The target is a DinI family protein from Enterobacterales.

Target sequence: MRVEVLFDKQAKVSQPVMAALANELQKKISPQFPNARFRVASSSSTLLQVTGTKDETEYQSIQSIIQEIWEDDSWVPVN

Starting nanobody, numbered sequentially along the chain: QVQLVESGGGVVQPGRSLRLSCAASGFTSSTLFEGWYRQAPGKQRELVASITGRTGRTYYADSVKGRFTISRDNSKNTMYLQMNSLKPEDTAVYYCAKFLYSYDEGHWDVWGQGTQVTVSS

A model of the two together, with the target as the first chain:
């Protein structure tokens, strides 16, 4: 299973923010899904993809965790 | 669909102030962060200031820290940039953006059309 989060390069999202998101994804998802792989990067577009889940229940569980990460933004680094 | 409209740009003398507004309309999904960007002719777009979607924690570029303040009024669905002590190097088109998530749509961004700020004597 793979979770990929991309930010458009024009968003100028810093490496500390992207690293913190990758860490938060791993922290929240890996306990239940230890074989999950994560990629957070800048690219030509902003998108999120969850692939390689075994069924719809697993997909829904992952998407629910991602929604919680977005809703609790305490992990976002600030200056 | 979410739409962003900037306002408040103009031509001002150095040392003066402007307040930019970014009004959001349409269905609003979870916002990770939202912010102000600027782009001068021939330069790359840069992040000026941002604010996190729920806790309201702020970031400022070094070039504007102490002079600019980002804020948000959730009751009006509007984000602001208070720009004090303006300098000629602040001259740019200013854009607002939001970085969104929903279960059905995933992760995407929305950008405004931009508002011109010109600081000259």
């Amino acid at each position: 299973m793979r979770v990929e989060v991309l930010f458009d390069k024009q968003a100028k999202v810093s490496q500390p923010v992207m690293a913190a998101l990758a860490n938060e994804l791993q922290k929240k998802i890996s306990p239940q899904f230890p074989n999950a792989r994560f990629r957070v990067a800048s690219s030509s577009s902003t998108l999120l993809q969850v692939t390689g889940t075994k069924d719809e229940t697993e997909y829904q569980s992952i998407q629910s965790i991602i929604q919680e990460i977005w809703e609790d933004d305490s992990w976002v680094p600030v200056n | 669909q979410v739409q962003l409209v900037e306002s408040g740009g103009g031509v001002v003398q150095p040392g003066r102030s402007l307040r930019l507004s970014c009004a959001a309309s349409g269905f609003t999904s979870s916002t990770l962060f939202e912010g102000w960007y600027r782009q001068a002719p021939g330069k790359q777009r840069e992040l000026v200031a941002s604010i996190t979607g729920r806790t309201g924690r702020t970031y400022y570029a070094d070039s504007v820290k102490g002079r600019f303040t980002i804020s948000r009024d959730n009751s009006k669905n509007t984000m602001y940039l208070q720009m004090n002590s303006l300098k000629p190097e602040d001259t740019a088109v200013y854009y607002c953006a939001k970085f969104l998530y929903s279960y059905d749509e995933g992760h995407w961004d929305v950008w405004g059309q931009g508002t011109q700020v010109t600081v000259s004597s």

All structures and binding effects described here are computed predictions, not measurements.

## Candidate 1: R54K, T55K, W108Q

In the binder's CDR2, Arg54 hydrogen-bonds to the backbone of target Glu71 and joins Thr55 in bonding to target Asp73. Trp108, in CDR3, only grazes target Thr46. Combining R54K, T55K and W108Q yields a binder predicted to grip the target far less firmly than the starting design, which remains the parent sequence. No reliable pose emerges, so the loss cannot be traced to particular contacts.

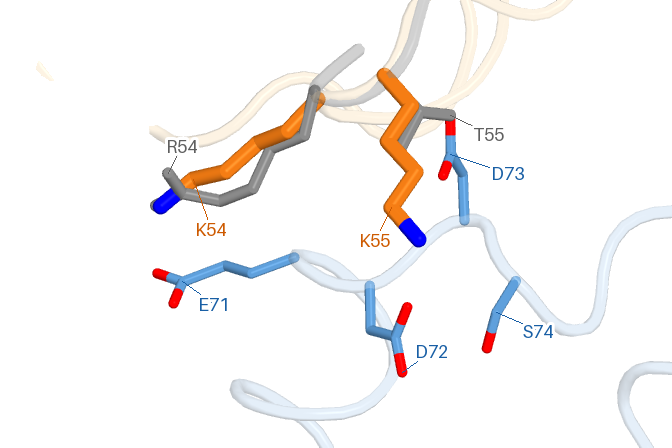
R54K and T55K beside target Glu71 to Ser74, with old side chains gray, new ones orange and target residues blue. Only one of the repeated predictions is pictured each time, with dashes for its possible hydrogen bonds; some don't hold up in repeat predictions, and the text doesn't count them.

## Candidate 2: R54N, Y101N, D109G

R54N alters the same CDR2 arginine. In CDR3, Y101N removes a ring lying against target Leu48, Ile66, Gln67 and Trp70, while D109G removes a carboxylate bonded to target Thr46. The predicted verdict is strongly detrimental, and the parent sequence stays. The complex cannot be modelled with confidence. Losing the broad aromatic contact is a plausible cause, but any of the mutations could contribute.

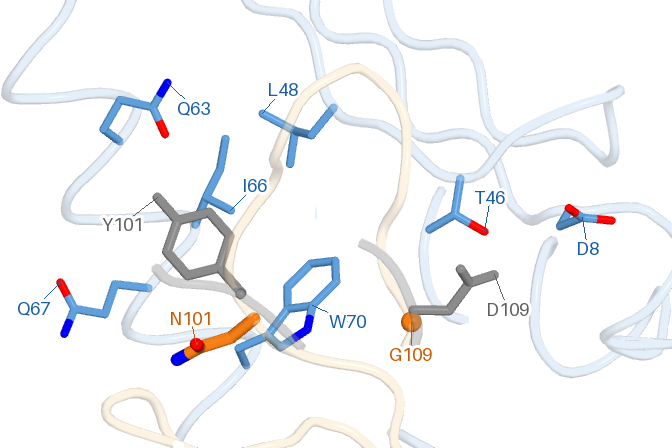
Y101N and D109G laid onto the parent's pose, near target Asp8, Thr46, Gln63 and Trp70.

## Candidate 3: R57W

Arg57 of CDR2 hydrogen-bonds to the target backbone at Ser74 and Val76 and rests against Val78. Bearing R57W, the binder is predicted to bind less strongly, so arginine is kept. The variant has no dependable pose, but an indole probably cannot replace a flexible guanidinium group that donates hydrogen bonds in several directions.

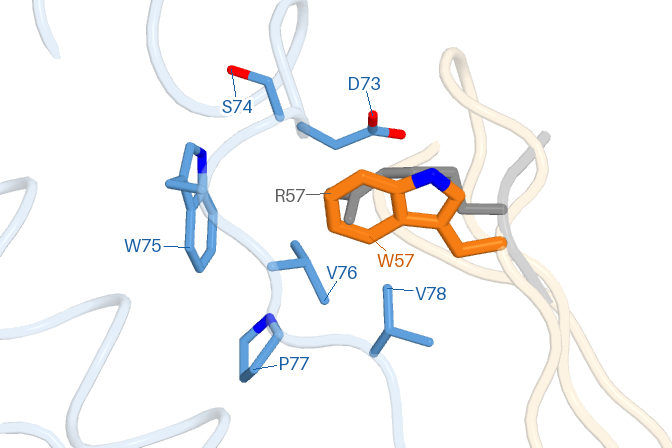
R57W beside the target loop from Asp73 to Val78.

## Candidate 4: L32Y, T58Y, F99W

Leu32 of CDR1 nestles against target Phe7, Trp70 and Trp75. Binder Thr58 skims target Val78 and Asn79, and binder Phe99 meets target Ala11. The model suggests that L32Y, T58Y and F99W leave affinity much lower than before, and none is retained. Each side chain grows, so crowding is possible, although there is no trustworthy pose to confirm it.

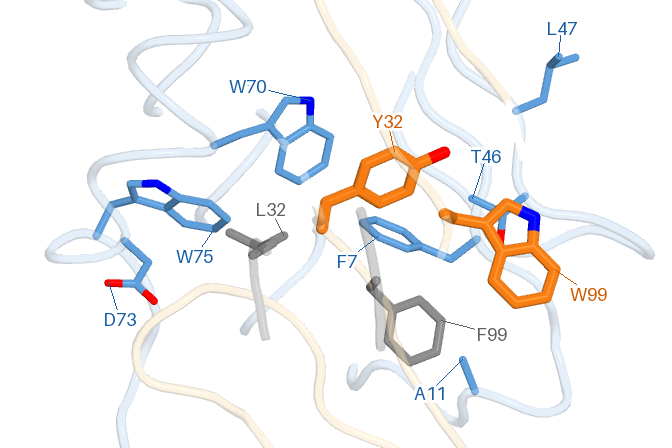
L32Y and F99W near target Phe7, Ala11, Trp70 and Trp75.

## Candidate 5: T55R

Binder Thr55 holds target Asp73 through both its backbone and its hydroxyl. The modelled interaction of the T55R variant keeps roughly the strength of the parent sequence, which is unchanged. Arg55 preserves the backbone bond and forms salt bridges with target Asp72 and Asp73. These may only repay the lost hydroxyl bond and the cost of immobilizing a long side chain.

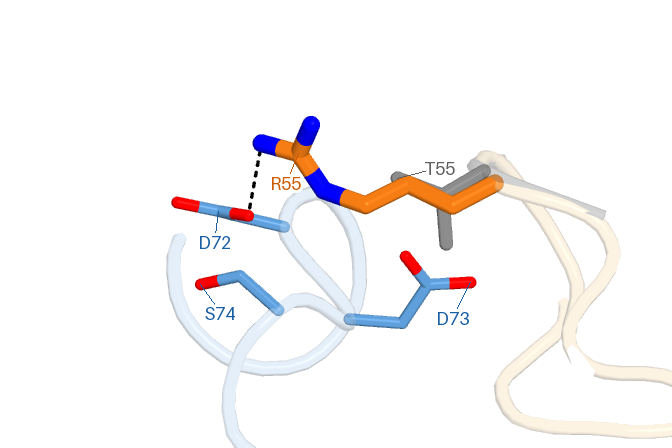
T55R with target Asp72, Asp73 and Ser74.

## Candidate 6: T55S, Y103L, D109A

Binder Thr55 contacts target Asp73, and Tyr103 of CDR3 leans on target Gln60 and Gln63. Binder Asp109 bonds to target Thr46 but lies near the like charge of Asp8. Together, T55S, Y103L and D109A make predicted binding stronger, giving a new parent sequence.

Ser55 keeps the bonds to target Asp73, Leu103 meets target Gln67, and Ala109 touches target Ala11. Relief of charge repulsion may help, but no mutation is tested alone.

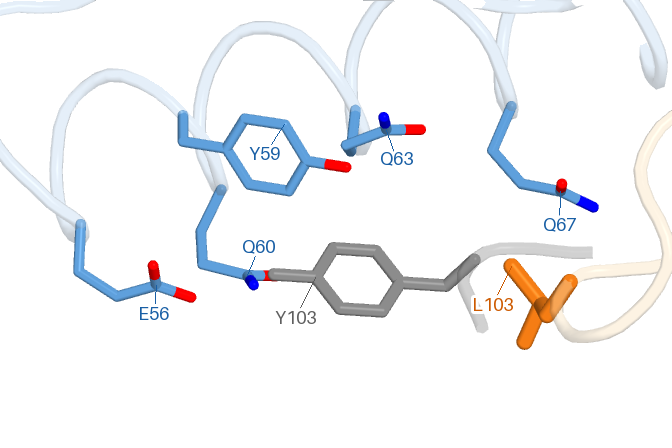
Y103L near target Gln60, Gln63 and Gln67.

## Candidate 7: S55T, L103Y, H107V

S55T and L103Y restore the starting residues beside target Asp73 and Gln67. H107V replaces a CDR3 histidine that bonds to the backbone of target Leu6 and touches Phe7, Thr46 and Trp70. The set yields a binder expected to grip more firmly than the parent sequence, and it is carried forward.

Val107 settles against target Leu47, Leu48 and Trp70, a hydrophobic patch that plausibly suits it. Tyr103 hydrogen-bonds to target Gln63 and Gln67, and Thr55 regains its packing, so the credit may be shared.

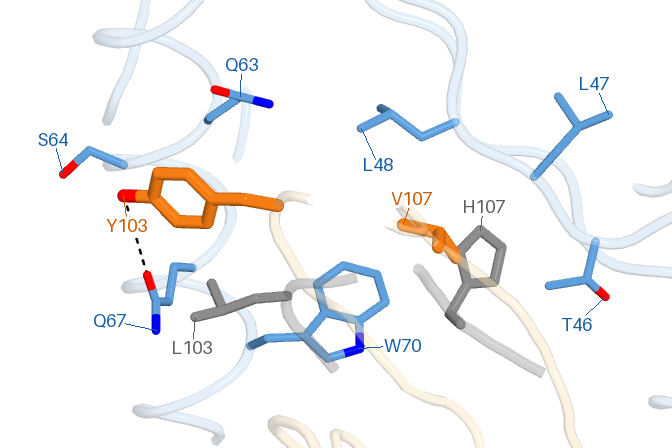
H107V and L103Y with target Leu47, Leu48, Gln63, Gln67 and Trp70.

## Candidate 8: Y101F, Y103S, G106P

Binder Tyr101 and Tyr103 lie along the target helix bearing Gln63 and Gln67, while binder Gly106 scarcely reaches target Leu48. For Y101F, Y103S and G106P, the computed verdict is detrimental, and the parent sequence stands.

The pose shifts. Pro106 gains contact with target Thr46 to Leu48, but Phe101 loses the bond to target Gln63 and Ser103 hardly touches the helix. The new packing apparently fails to compensate.

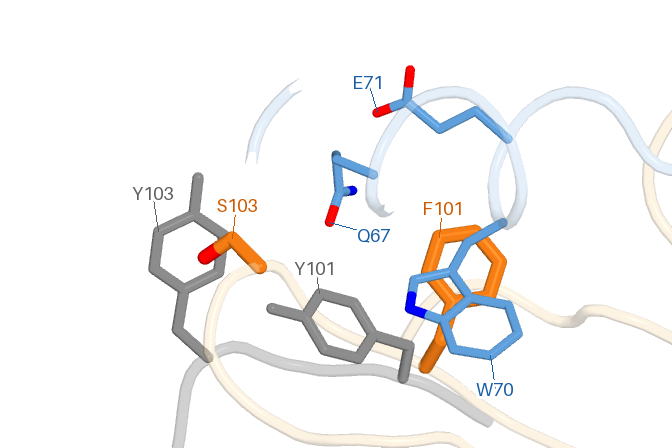
Y101F and Y103S near target Gln67, Trp70 and Glu71, with the old binder laid onto the new pose.

## Candidate 9: S30T, R57Y, Y103P

Ser30 of CDR1 touches target Trp70 and bonds to Glu71. Binder Arg57 holds the target loop, and binder Tyr103 covers target Gln63 and Gln67. Bearing S30T, R57Y and Y103P, the binder is predicted to bind less strongly and is set aside.

Thr30 loses the Glu71 bond, Tyr57 meets target Val78 without bonding to the loop, and Pro103 keeps only a backbone contact with target Gln63. The lost hydrogen bonds and helix packing are likely contributors.

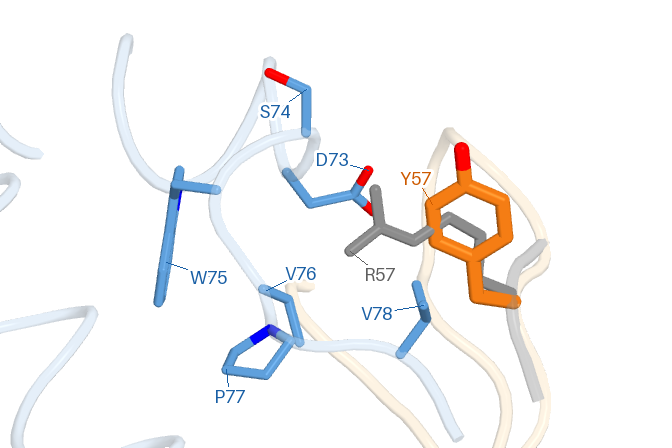
R57Y alongside target Asp73 to Val78.

## Candidate 10: G53F, L100P, Y101F

Binder Gly53 bonds through its backbone to target Asp73, Leu100 brushes target Trp70, and Tyr101 bonds to the backbone of target Gln63. The model suggests that G53F, L100P and Y101F leave affinity lower than before, so they are dropped.

Phe53 keeps the backbone bond, and Pro100 makes no lasting contact. Phe101 still lies against the helix but has no hydroxyl to offer Gln63. That loss may matter, as may proline's constraint on CDR3.

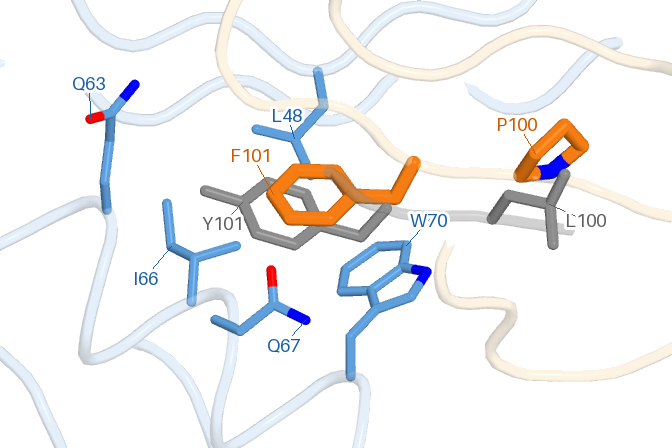
Y101F and L100P near target Leu48, Gln63, Ile66, Gln67 and Trp70.

## Candidate 11: S30Y, R54N, R57W

Binder Ser30 and Arg54 both bond to target Glu71. Arg54 also forms a salt bridge with target Asp72, and Arg57 bonds to target Ser74 and Val76. With S30Y, R54N and R57W, the modelled interaction loses much strength against the parent sequence, which is retained.

Tyr30 adds contact with target Gln67, but Asn54 keeps only its backbone bond to target Asp73, and Trp57 merely rests on target Val78. Losing the arginines' polar network probably outweighs the gain.

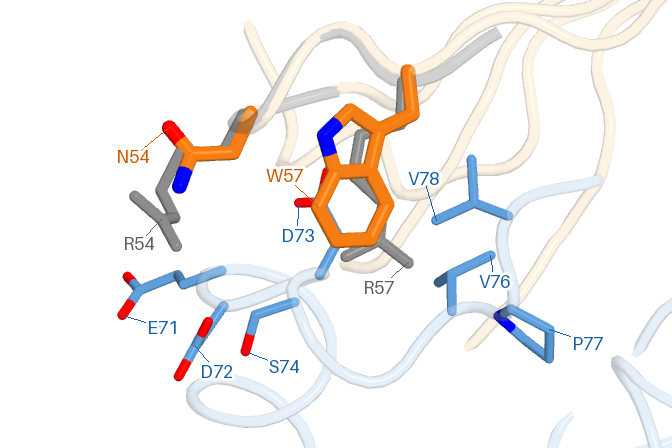
R57W and R54N with target Glu71 to Ser74 and Val76 to Val78.

## Candidate 12: L32I

Binder Leu32 now sits against target Trp70 and Trp75. L32I makes predicted binding essentially no different, and leucine stays. Ile32 touches the same tryptophans, suggesting that this site accepts either branching pattern in a hydrophobic side chain of this size.

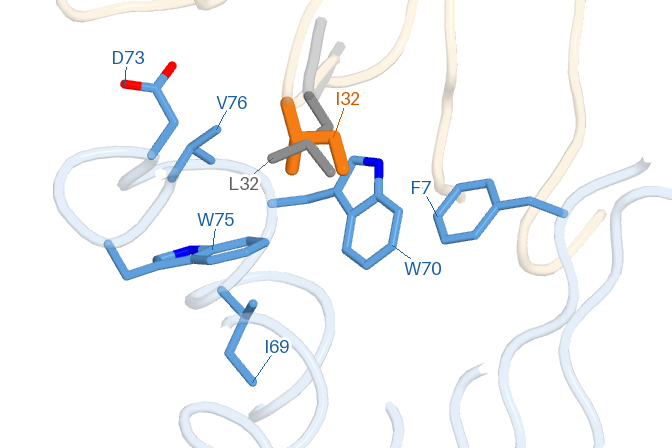
L32I near target Phe7, Trp70 and Trp75.

## Candidate 13: W108T

Trp108 of CDR3 makes only glancing contact with target Thr46. W108T yields a binder predicted to grip more firmly, and it becomes the parent sequence.

Thr108 is equally peripheral, so its own contacts do not explain the gain. Elsewhere, binder Val107 reaches target Val5 and binder Leu32 reaches target Val76. Removing the bulky ring may let other residues seat more closely.

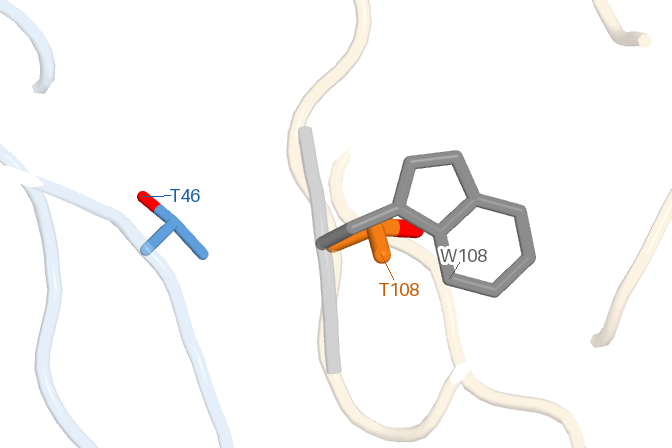
W108T beside target Thr46.

## Candidate 14: R57W

In this parent sequence, Arg57 bonds to the target backbone at Asp73, Ser74 and Val76. The predicted verdict on R57W is strongly detrimental, and arginine remains.

Trp57 touches target Val78 but makes none of those bonds, and binder Tyr60 loses its backbone bond to target Asn79. This single mutation isolates the importance of Arg57, which probably fastens the target loop against CDR2.

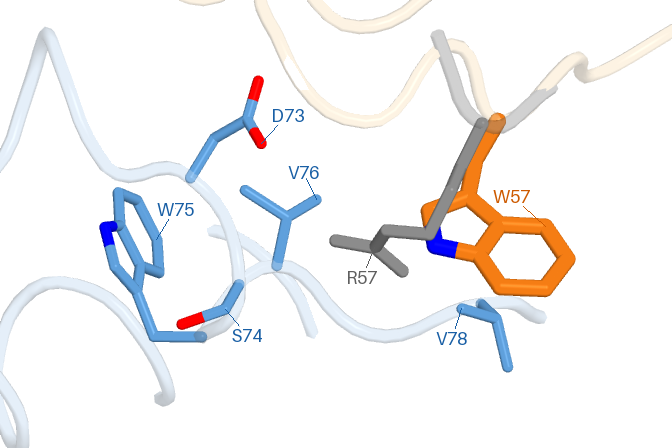
R57W with target Asp73 to Val76 and Val78.

## Candidate 15: Y103F

Binder Tyr103 lies against target Gln63 and Gln67, with a bond from its backbone to Gln63. Bearing Y103F, the binder is predicted to bind far less strongly, so tyrosine is kept.

Phe103 retains only the packing against Gln63. The deleted hydroxyl has no evident hydrogen bond to the target in this parent, so the contacts do not fully explain so large a loss. It may help position CDR3.

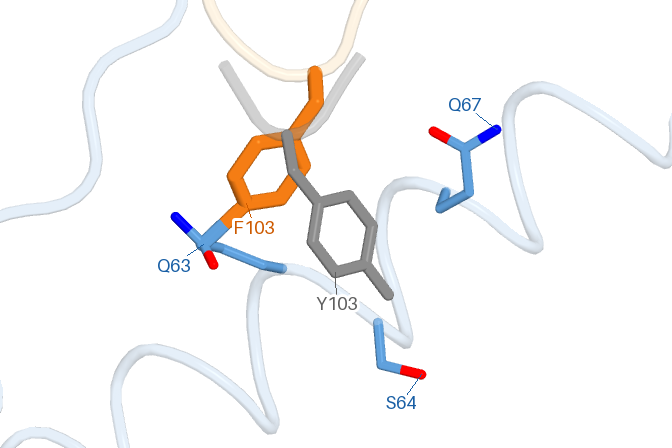
Y103F with target Gln63, Ser64 and Gln67.

## Candidate 16: S30T, Y59F, A109D

Binder Ser30 bonds to target Gln67 and Glu71, Tyr59 of CDR2 touches target Asn79, and binder Ala109 meets target Thr46. The model suggests that S30T, Y59F and A109D leave affinity higher than before, and all are carried forward.

Thr30 keeps the Gln67 bond, while Phe59 extends its packing to target Val78. Asp109 bonds to Thr46 again despite nearby target Asp8, so any repulsion seems tolerable. The added packing and bonding may explain the gain, but their contributions cannot be separated.

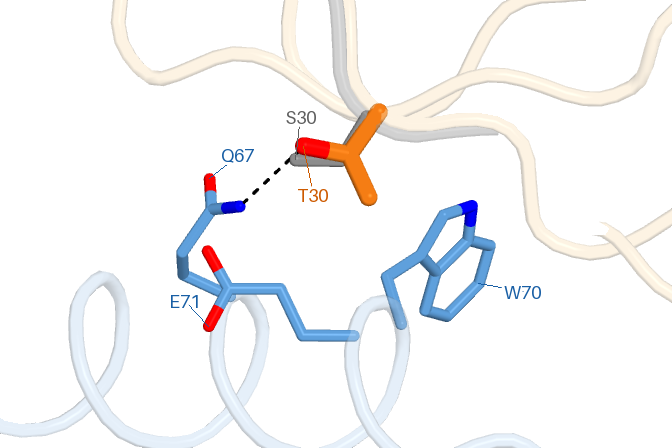
S30T with target Gln67, Trp70 and Glu71.

## Candidate 17: R54Q, V107Y, D109S

Binder Arg54 pairs with target Asp72, Val107 fits against target Val5, Leu48 and Trp70, and Asp109 bonds to target Thr46. With R54Q, V107Y and D109S, the computed interaction loses much strength against the parent sequence, which stays. No reliable pose is found. A lost salt bridge and crowding at binder position 107 are both plausible causes.

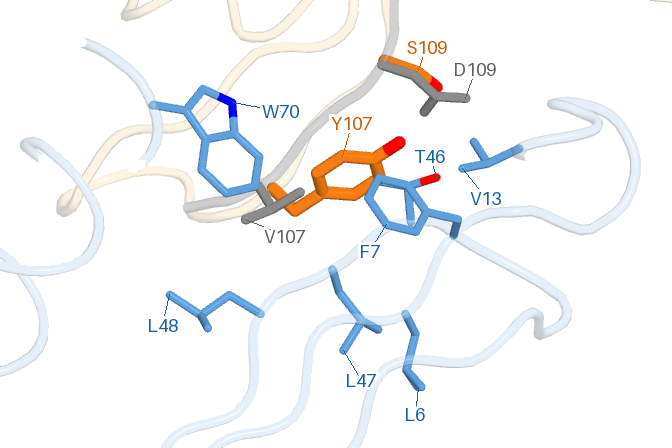
V107Y and D109S laid onto the parent's pose, near target Phe7, Thr46, Leu48 and Trp70.

## What the predictions favor

Candidate 16 is the best design overall and is predicted to bind far better than the start, from which it differs by S30T, Y59F, H107V and W108T.

Final sequence: QVQLVESGGGVVQPGRSLRLSCAASGFTSTTLFEGWYRQAPGKQRELVASITGRTGRTFYADSVKGRFTISRDNSKNTMYLQMNSLKPEDTAVYYCAKFLYSYDEGVTDVWGQGTQVTVSS

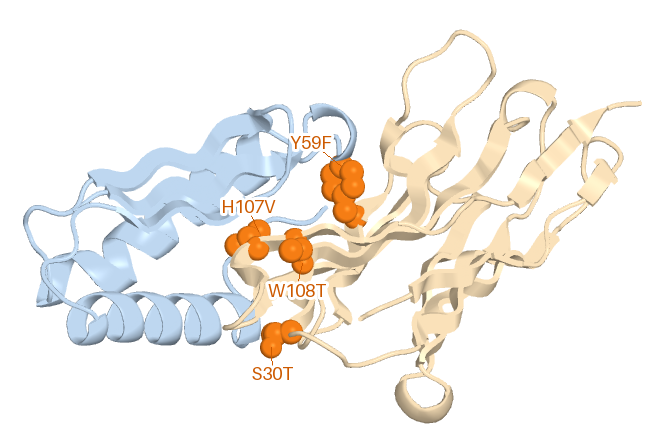
The final complex, with the target pale blue, the binder pale orange and side chains that differ from the start as orange spheres.

Along target Glu71 to Val78, the predictions favor hydrogen-bond donors in CDR2. Binder Arg57 has the clearest support, since every candidate with an aromatic there fares worse. Arg54 also appears useful, although it is never changed alone. Thr55 suffices beside target Asp73, where extra salt bridges bring no predicted gain.

Against the target helix around Gln63 and Gln67, they favor tyrosines at binder positions 101 and 103, with direct evidence at 103. Around target Trp70, they favor moderate aliphatic side chains: leucine or isoleucine at binder position 32 and, tentatively, valine at 107. At the binder's peripheral position 108, threonine is preferred to tryptophan. Its Thr30, Phe59 and Asp109 are supported only as a group.

The changes to avoid are aromatics at binder position 57 and phenylalanine at 103. Less certainly, the predictions also disfavor replacing the binder's Arg54 or Tyr101, or placing large rings at its positions 32 and 107.